Side-chain replacements in a minibinder against a beta/gamma crystallin domain protein

The target was a beta/gamma crystallin 'Greek key' domain-containing protein from Otophysi, possibly a single domain of the full protein. The starting design, a helical minibinder of 65 residues, lay against a helix near the target's C-terminal end. All structures and binding effects described here were computed, and none should be taken as an experimental finding.

Target sequence: MSKITVFEGINFSGRSKEFTSSVSNLVKDNFNDCISSLRVIGSPWVAYSDVNFRGSQFAFEEGEYATLECDKSISSLEMVTEDLTNPQITLYEDDNYGGKSRVFTSEINLVHISFHNVVSSHKVQRGVWVLYEKSNRGGAQMVARPSRDLPNYGSFNNKVSHVRPLNGSQDYQGTQLRANFYLTSLL

Starting binder sequence: QSFEEKLLGTLTSKKAAKKVFKRLRKKIKKDLKKGVISKKEYKDFTAFLEDIEEKVIPELEKREQ

In silico complex, binder last:
């Protein structure tokens, strides 16, 4: 089960809408460029600044987001349907999977291992990963998926400093949130 | 507004609440059989519902007195 609820105002205020499948064009739902807060139940979502899952990318794991870095700039929403367990990614120095490569299975700050700002392609074996421009999950981000090896990063070439897997975390607070919304929907 | 708050805002009697909890348990079990929810979700949602029932029933009993 996965659902995203988007709100026009901050702090979950104003007009809202729920989605249970990917939305390639929020203009058709009268929610383009007006989302200021959101709530994710279940599997993660990726928000995009352009329609058809293009532009700047922002990953949202299960939880509540009362304000957004991407405030009023979201045009499409993509549900993460991939299996998130046992994550593994291979990062390559050169495009087309060339040069020195490193394999990762958990979150890492590439600056700490002197592998930052050299990555130009990747292959994702398992899970879904987020690549960040700056250390400590900073700067622009790009989502990496198993069905799409990326042979060339384009403008993101040599700009990756931090990488982490997306989590489908089921901690206590997430469990309470999911149960709350699921049971309410059955009323 | 939370599930608990919604129940307490709409239910007026212990009898009505027990019918709702019974109906919800049937729906949760049906969703498990259909694959709408996982076995883990079934366990978690059922436990959550039981916890809510333990809070709601006594509160409604107080209001009936």
């Amino acid at each position: 089960m996965s659902k995203i609820t988007v709100f026009e105002g901050i702090n979950f205020s104003g007009r809202s809408k729920e989605f249970t499948s990917s939305v390639s064009n929020l203009v058709k739902d009268n929610f383009n460029d007006c989302i200021s807060s959101l709530r994710v139940i279940g599997s993660p979502w990726v928000a995009y600044s352009d329609v058809n899952f293009r532009g700047s990318q922002f990953a949202f794991e299960e939880g509540e987001y009362a304000t957004l870095e991407c405030d009023k700039s979201i045009s499409s929403l993509e549900m993460v349907t991939e299996d998130l367990t046992n994550p593994q990614i291979t990062l390559y120095e050169d495009d087309n999977y060339g040069g020195k490569s490193r394999v990762f299975t958990s979150e890492i700050n590439l600056v700490h291992i002197s592998f930052h700002n050299v990555v130009s392609s990747h292959k994702v074996q398992r899970g879904v990963w987020v690549l960040y421009e700056k250390s400590n999950r900073g700067g622009a981000q790009m989502v990496a998926r198993p069905s799409r090896d990326l042979p060339n990063y384009g403008s993101f070439n040599n700009k990756v400093s931090h990488v982490r897997p997306l989590n489908g975390s089921q901690d206590y607070q997430g469990t309470q949130l999911r149960a709350n919304f699921y049971l309410t929907s059955l009323l | 507004q939370s599930f608990e708050e919604k129940l307490l805002g709409t239910l007026t009697s212990k009898k009505a609440a027990k019918k709702v909890f019974k109906r919800l348990r049937k729906k949760i079990k049906k969703d498990l059989k259909k694959g709408v929810i996982s076995k883990k979700e079934y366990k978690d949602f059922t436990a959550f519902l039981e916890d809510i029932e333990e809070k709601v029933i006594p509160e409604l009993e107080k209001r009936e007195q």

The initial site ran from target Thr175 to Leu187. Binder Phe3, Lys6, Leu7, Leu24 and Lys27 gathered around its leucine-rich end, while Ile28, Asp31, Ile37, Asp44, Phe45, Phe48 and Leu49 covered the rest. Each candidate carried one replacement in the binder and was compared with the running best, initially the starting design.

1. For isoleucine 37 to methionine, the prediction was that binding deteriorated. Ile37, in the loop between the binder's second and third helices, had rested against target Tyr182. The variant could not be placed on the target with confidence, so its contacts were unknown. A branched side chain may hold that ring more firmly than flexible methionine does. Ile37 was retained.

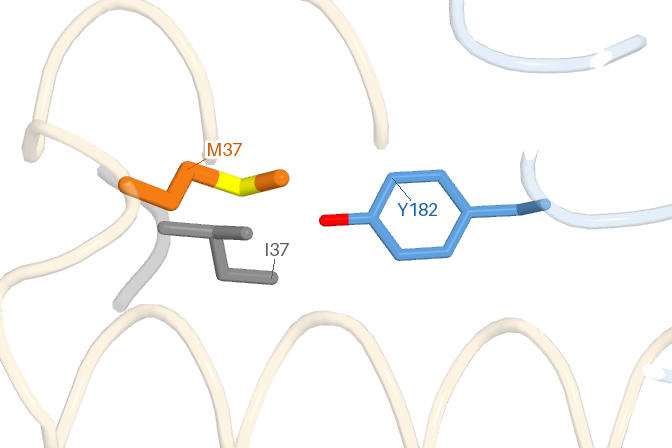
Isoleucine 37 to methionine beside target Tyr182, with the old side chain in gray, the new one in orange and target residues in blue. These views use one predicted model apiece and draw its polar contacts as dashes; the description keeps to bonds found in a majority of the models.

2. The lysine 30 to arginine variant was predicted to bind about as well as the running best. Neither side chain at this position in the binder's second helix made a lasting contact with the target. The positive charge was conserved and the position gained no partner, which was consistent with the result. The replacement was not kept.

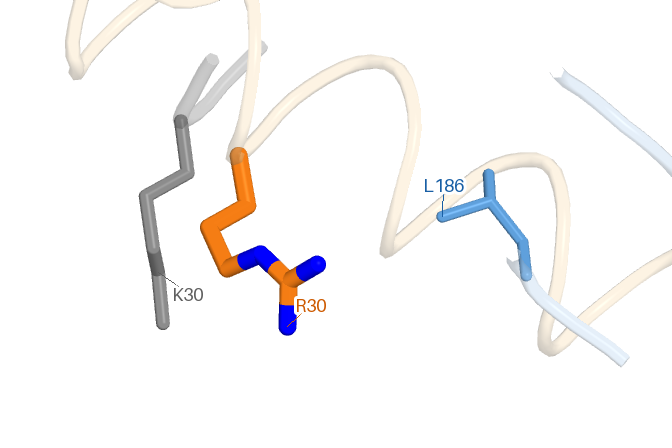
Lysine 30 to arginine, shown with target Leu186.

3. The binder with serine 2 to threonine matched the running best in predicted binding. Ser2, just ahead of the first helix, only grazed target Asn180, and threonine did the same. Its extra methyl group apparently found little to do at the edge of the interface. The starting design remained the running best.

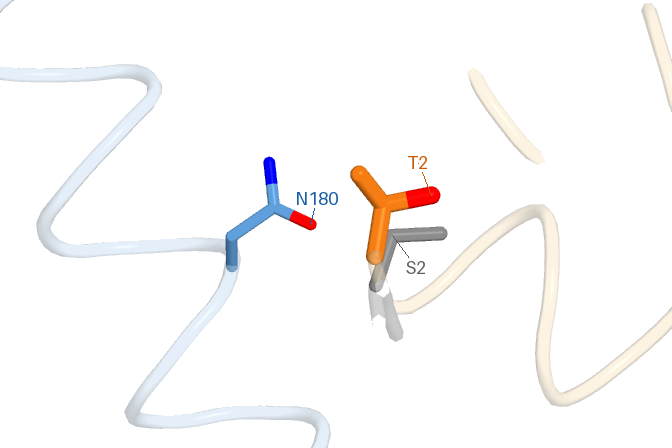
Serine 2 to threonine near target Asn180.

4. Replacement of leucine 7 with tyrosine seemed to hurt predicted binding. Leu7, in the first helix, had made a nonpolar contact with target Leu187, and no reliable arrangement emerged for the variant. A larger ring with a polar hydroxyl may have fitted poorly among the side chains surrounding that target leucine. Leu7 stayed.

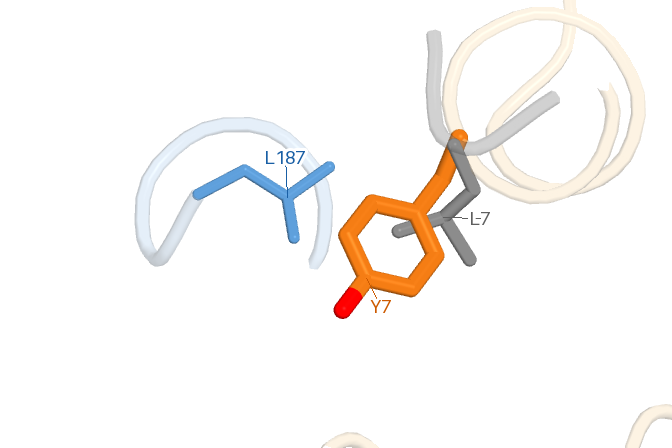
Leucine 7 to tyrosine next to target Leu187.

5. With phenylalanine 48 to tryptophan, modelled binding weakened. Phe48, in the third helix, had lain across target Gln176, Ala179, Asn180 and Leu183. The tryptophan candidate had no dependable placement, leaving the cause uncertain, although its bulkier ring may have been hard to accommodate against the target helix. It was set aside.

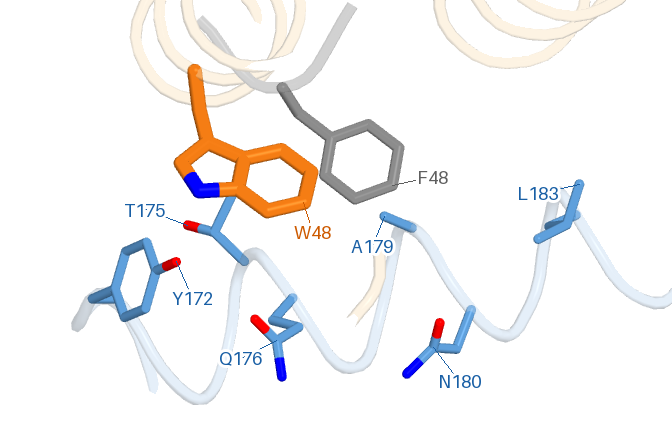
Phenylalanine 48 to tryptophan, with target Tyr172, Thr175, Gln176, Ala179, Asn180 and Leu183.

6. The phenylalanine 48 to glutamate variant was expected to bind the target better. Of the ring's former partners, glutamate touched only target Ala179, and binder Ile28 lost contact with target Leu183. Elsewhere, binder Asp31 formed a salt bridge with target Lys3, which binder Val36 also came to touch. A slimmer, polar side chain may have suited this partly polar surface and let the binder settle differently. This candidate became the running best.

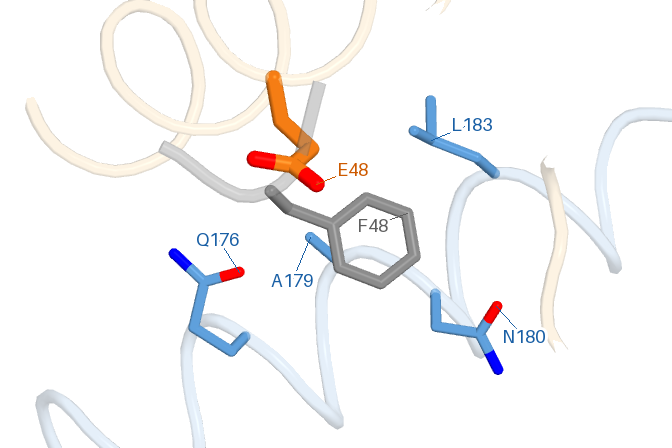
Phenylalanine 48 to glutamate, facing target Gln176, Ala179, Asn180 and Leu183.

7. The binder with phenylalanine 45 to alanine fell far short of the running best in predicted binding. Phe45, in the third helix, had covered target Arg178, Ala179 and Tyr182. With only a methyl group in its place, the complex could not be modelled confidently. Removing the ring probably left a gap in the middle of the nonpolar interface. Phe45 was retained.

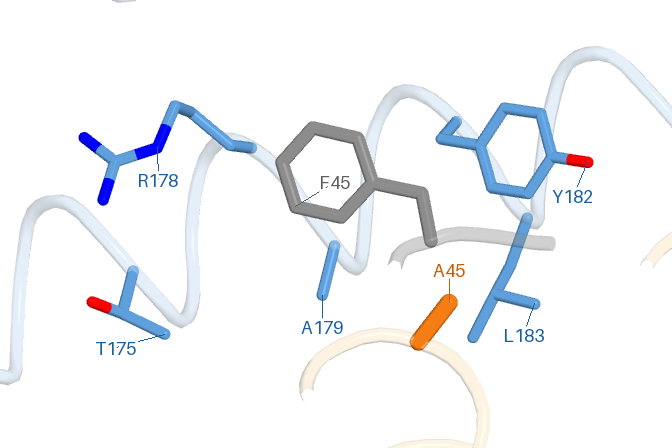
Phenylalanine 45 to alanine, with target Thr175, Arg178, Ala179, Tyr182 and Leu183.

8. Replacement of lysine 34 with arginine appeared to help predicted binding. Lys34, at the end of the second helix, had only brushed target Thr20. Arginine settled against that threonine and formed a salt bridge with target Glu18. Its longer reach and broad guanidinium group probably let it engage a carboxylate that lysine had missed. Arg34 was carried forward alongside Glu48.

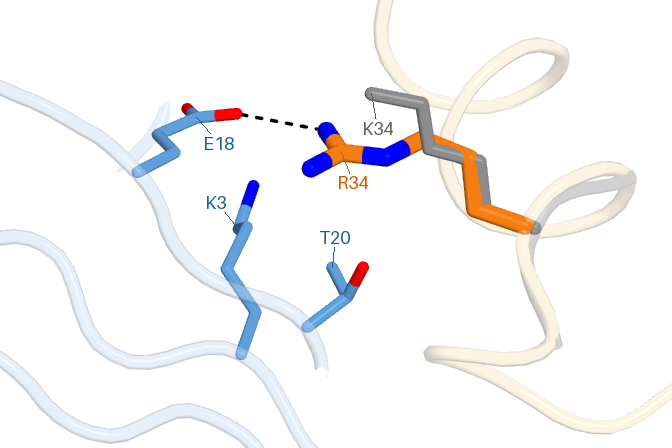
Lysine 34 to arginine, with target Lys3, Glu18 and Thr20.

9. For lysine 6 to valine, the prediction was a large improvement in binding. Lys6, in the first helix, had touched target Thr184 and Leu187; valine kept only Leu187, and the binder shifted on the target. Binder Asp31 lost its salt bridge with target Lys3 and its packing against Tyr182, and binder Arg34 left target Glu18. In exchange, Arg34 lay against target Glu69 and formed a backbone-to-backbone hydrogen bond with it, while binder Lys33 made a backbone hydrogen bond to target Thr67. A compact, nonpolar neighbour for Leu187 may have favored this new seating, with much of the benefit arising far from the replacement. Val6 joined Arg34 and Glu48 in the running best.

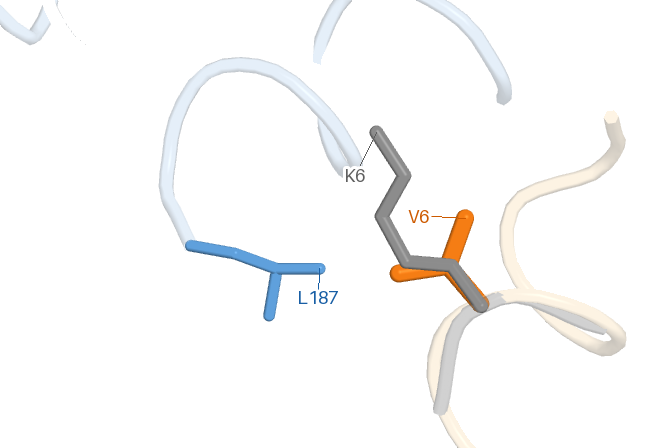
Lysine 6 to valine beside target Leu187, with the old binder laid onto the new pose.

10. The phenylalanine 3 to leucine variant was predicted to bind far worse. Leucine, in the first helix, preserved the backbone hydrogen bond to target Asn180 and the contacts with Leu183 and Leu187, but not the contact with Thr184. The binder moved, separating its Leu7, Ile28 and Lys33 from target Leu187, Tyr182 and Thr67, respectively. Earlier contacts returned, including the salt bridge between binder Asp31 and target Lys3. The full aromatic ring thus seemed necessary to hold the newer seating, and Phe3 stayed.

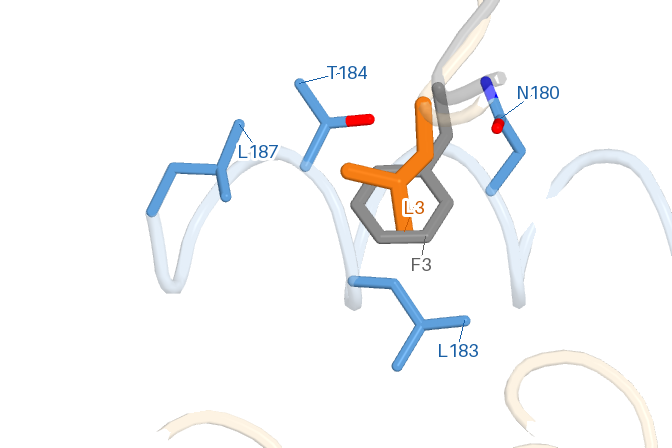
Phenylalanine 3 to leucine, with target Asn180, Leu183, Thr184 and Leu187 and the old binder laid onto the new pose.

11. The binder with lysine 39 to arginine was about level with the running best in modelled binding. At the start of the third helix, both residues lay against target Phe12 and Glu64, forming a salt bridge and a backbone-to-backbone hydrogen bond with the latter. Binder Glu41 gained a contact with target Arg178, without evident benefit. Either long, positive side chain apparently served here, and Lys39 was retained.

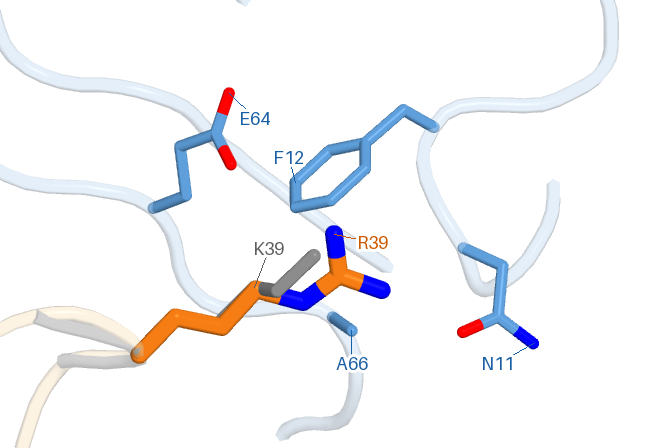
Lysine 39 to arginine, with target Asn11, Phe12, Glu64 and Ala66.

12. Replacement of glutamate 48 with tyrosine seemed to hurt predicted binding severely. In the running best, Glu48 now hydrogen-bonded to target Gln176 and touched Ala179 and Leu183 as well. Tyrosine lost the hydrogen bond and the Leu183 contact while reaching target Tyr172 and Thr175. Binder Leu24 also left target Leu187, and binder Lys27 lost its hydrogen bond to the backbone of target Leu186. Together with the phenylalanine and tryptophan results, this suggested that an aromatic ring here hindered seating along the target helix. Glu48 stayed.

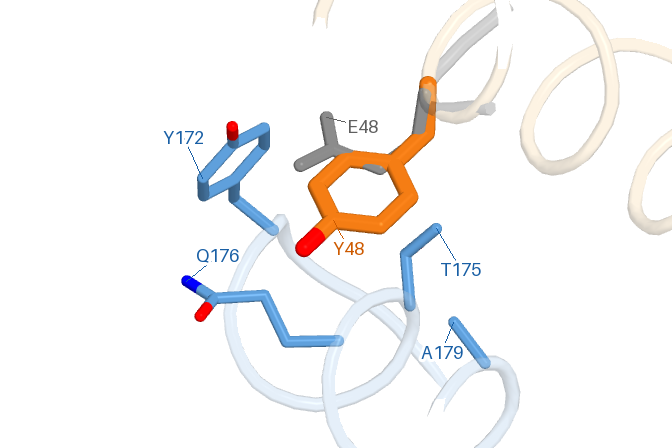
Glutamate 48 to tyrosine, with target Tyr172, Thr175, Gln176 and Ala179 and the old binder laid onto the new pose.

13. When phenylalanine 45 to alanine was applied to the current running best, predicted binding deteriorated sharply. The ring had been resting on target Ala179 and Tyr182, and without it no trustworthy placement was found. Agreement with candidate 7 suggested that both seatings relied on a large nonpolar side chain here. The replacement was discarded.

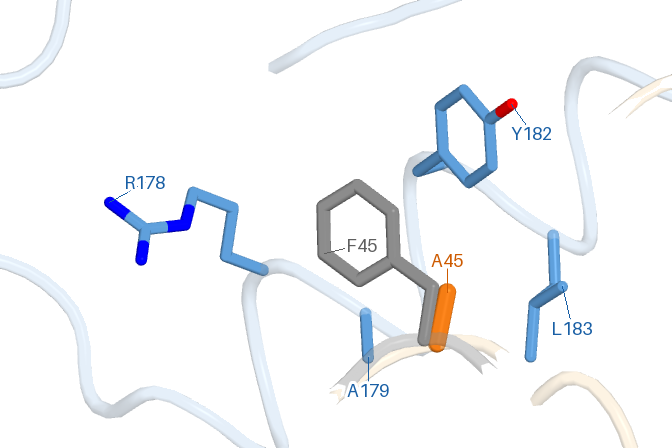
Phenylalanine 45 to alanine, with target Arg178, Ala179, Tyr182 and Leu183 and the variant laid onto the earlier design's pose.

14. The aspartate 44 to glutamate variant was expected to bind much more weakly. Both residues, in the third helix, touched target Thr175, but with glutamate the binder shifted. Binder Val6 left target Leu187, and the backbone hydrogen bonds from binder Lys33 and Arg34 to target Thr67 and Glu69 disappeared. Binder Asp31 and Arg34 returned to their older salt bridges with target Lys3 and Glu18. The extra methylene may have disturbed the fit, although the local contact did not show how. Asp44 was retained.

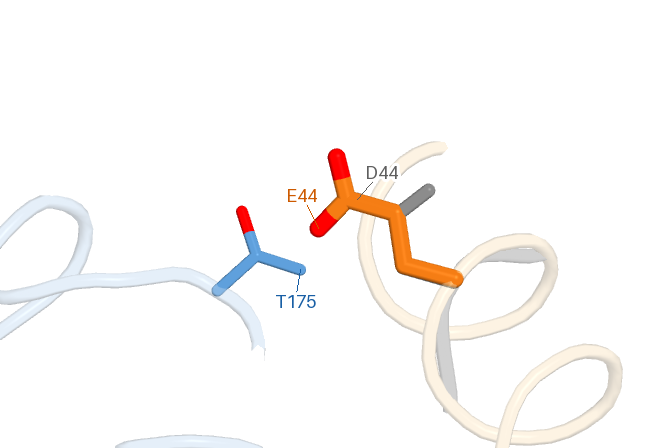
Aspartate 44 to glutamate beside target Thr175, with the old binder laid onto the new pose.

15. The binder with lysine 30 to arginine, now made from the current running best, underperformed it by a wide margin in predicted binding. Lys30 still had no stable partner on the target, yet the variant could not be positioned reliably. The contacts did not explain the difference from candidate 2, which showed that a replacement tolerated in one design may not be tolerated in another. Lys30 stayed.

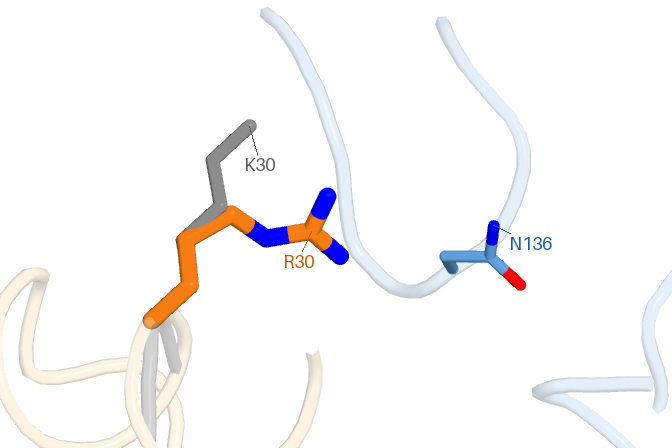
Lysine 30 to arginine, with target Asn136 and the variant laid onto the earlier design's pose.

16. Replacement of arginine 34 with lysine appeared to harm predicted binding greatly. Arg34 had engaged target Glu69 through packing, a salt bridge and a backbone hydrogen bond, and had also hydrogen-bonded to the backbone of target Arg137. Lysine held none of these contacts. The binder shifted, and its Val6, Lys33 and Val36 lost their links to target Leu187, Thr67 and Arg137, respectively. As in candidate 8, the guanidinium group seemed to provide something that positive charge alone did not. Arg34 was retained.

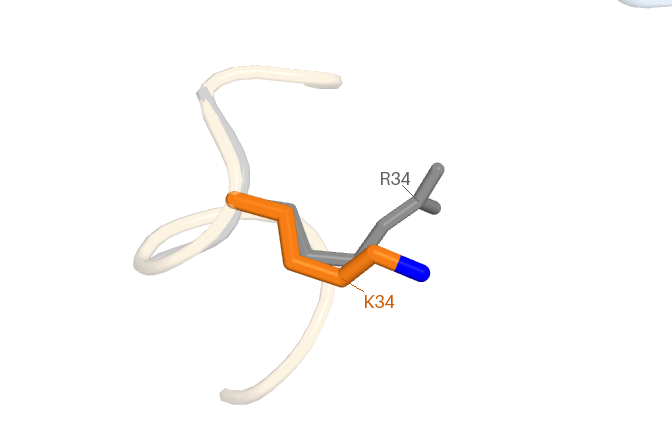
Arginine 34 to lysine, with the old binder laid onto the new pose and no target residue close enough to be drawn.

The best design overall was candidate 9, combining lysine 6 to valine, lysine 34 to arginine and phenylalanine 48 to glutamate. It was predicted to bind far better than the starting design, with a confidently modelled interface.

Final binder sequence: QSFEEVLLGTLTSKKAAKKVFKRLRKKIKKDLKRGVISKKEYKDFTAELEDIEEKVIPELEKREQ

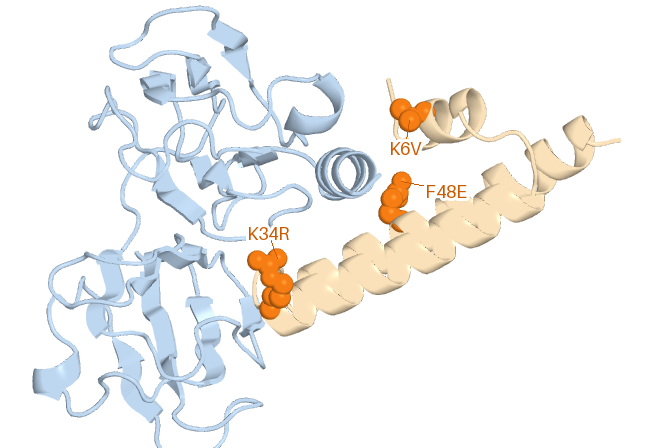
The whole final complex, with the target in pale blue, the binder in pale orange and the side chains that differ from the start as orange spheres.

For this target, the predictions favored nonpolar coverage of the helix around Ala179, Tyr182 and Leu183 and of the terminal Leu187. On the binder, that meant phenylalanine at positions 3 and 45, leucine at 7, branched isoleucine at 37 and compact valine at 6. Toward target Thr175 and Gln176, they favored acidic side chains of particular lengths: aspartate at binder position 44 and glutamate at 48.

The predictions also favored a second, more polar attachment. Binder position 34 called for arginine, engaging target Glu69 and Arg137, supported by backbone hydrogen bonds from binder Lys33 and Val36. Binder position 39 accepted either lysine or arginine opposite target Glu64. The binder changes to avoid were aromatic rings at 48, tyrosine at 7, methionine at 37, smaller residues at 3 or 45, and, in the final design, even the conservative replacements tried at 30, 34 and 44.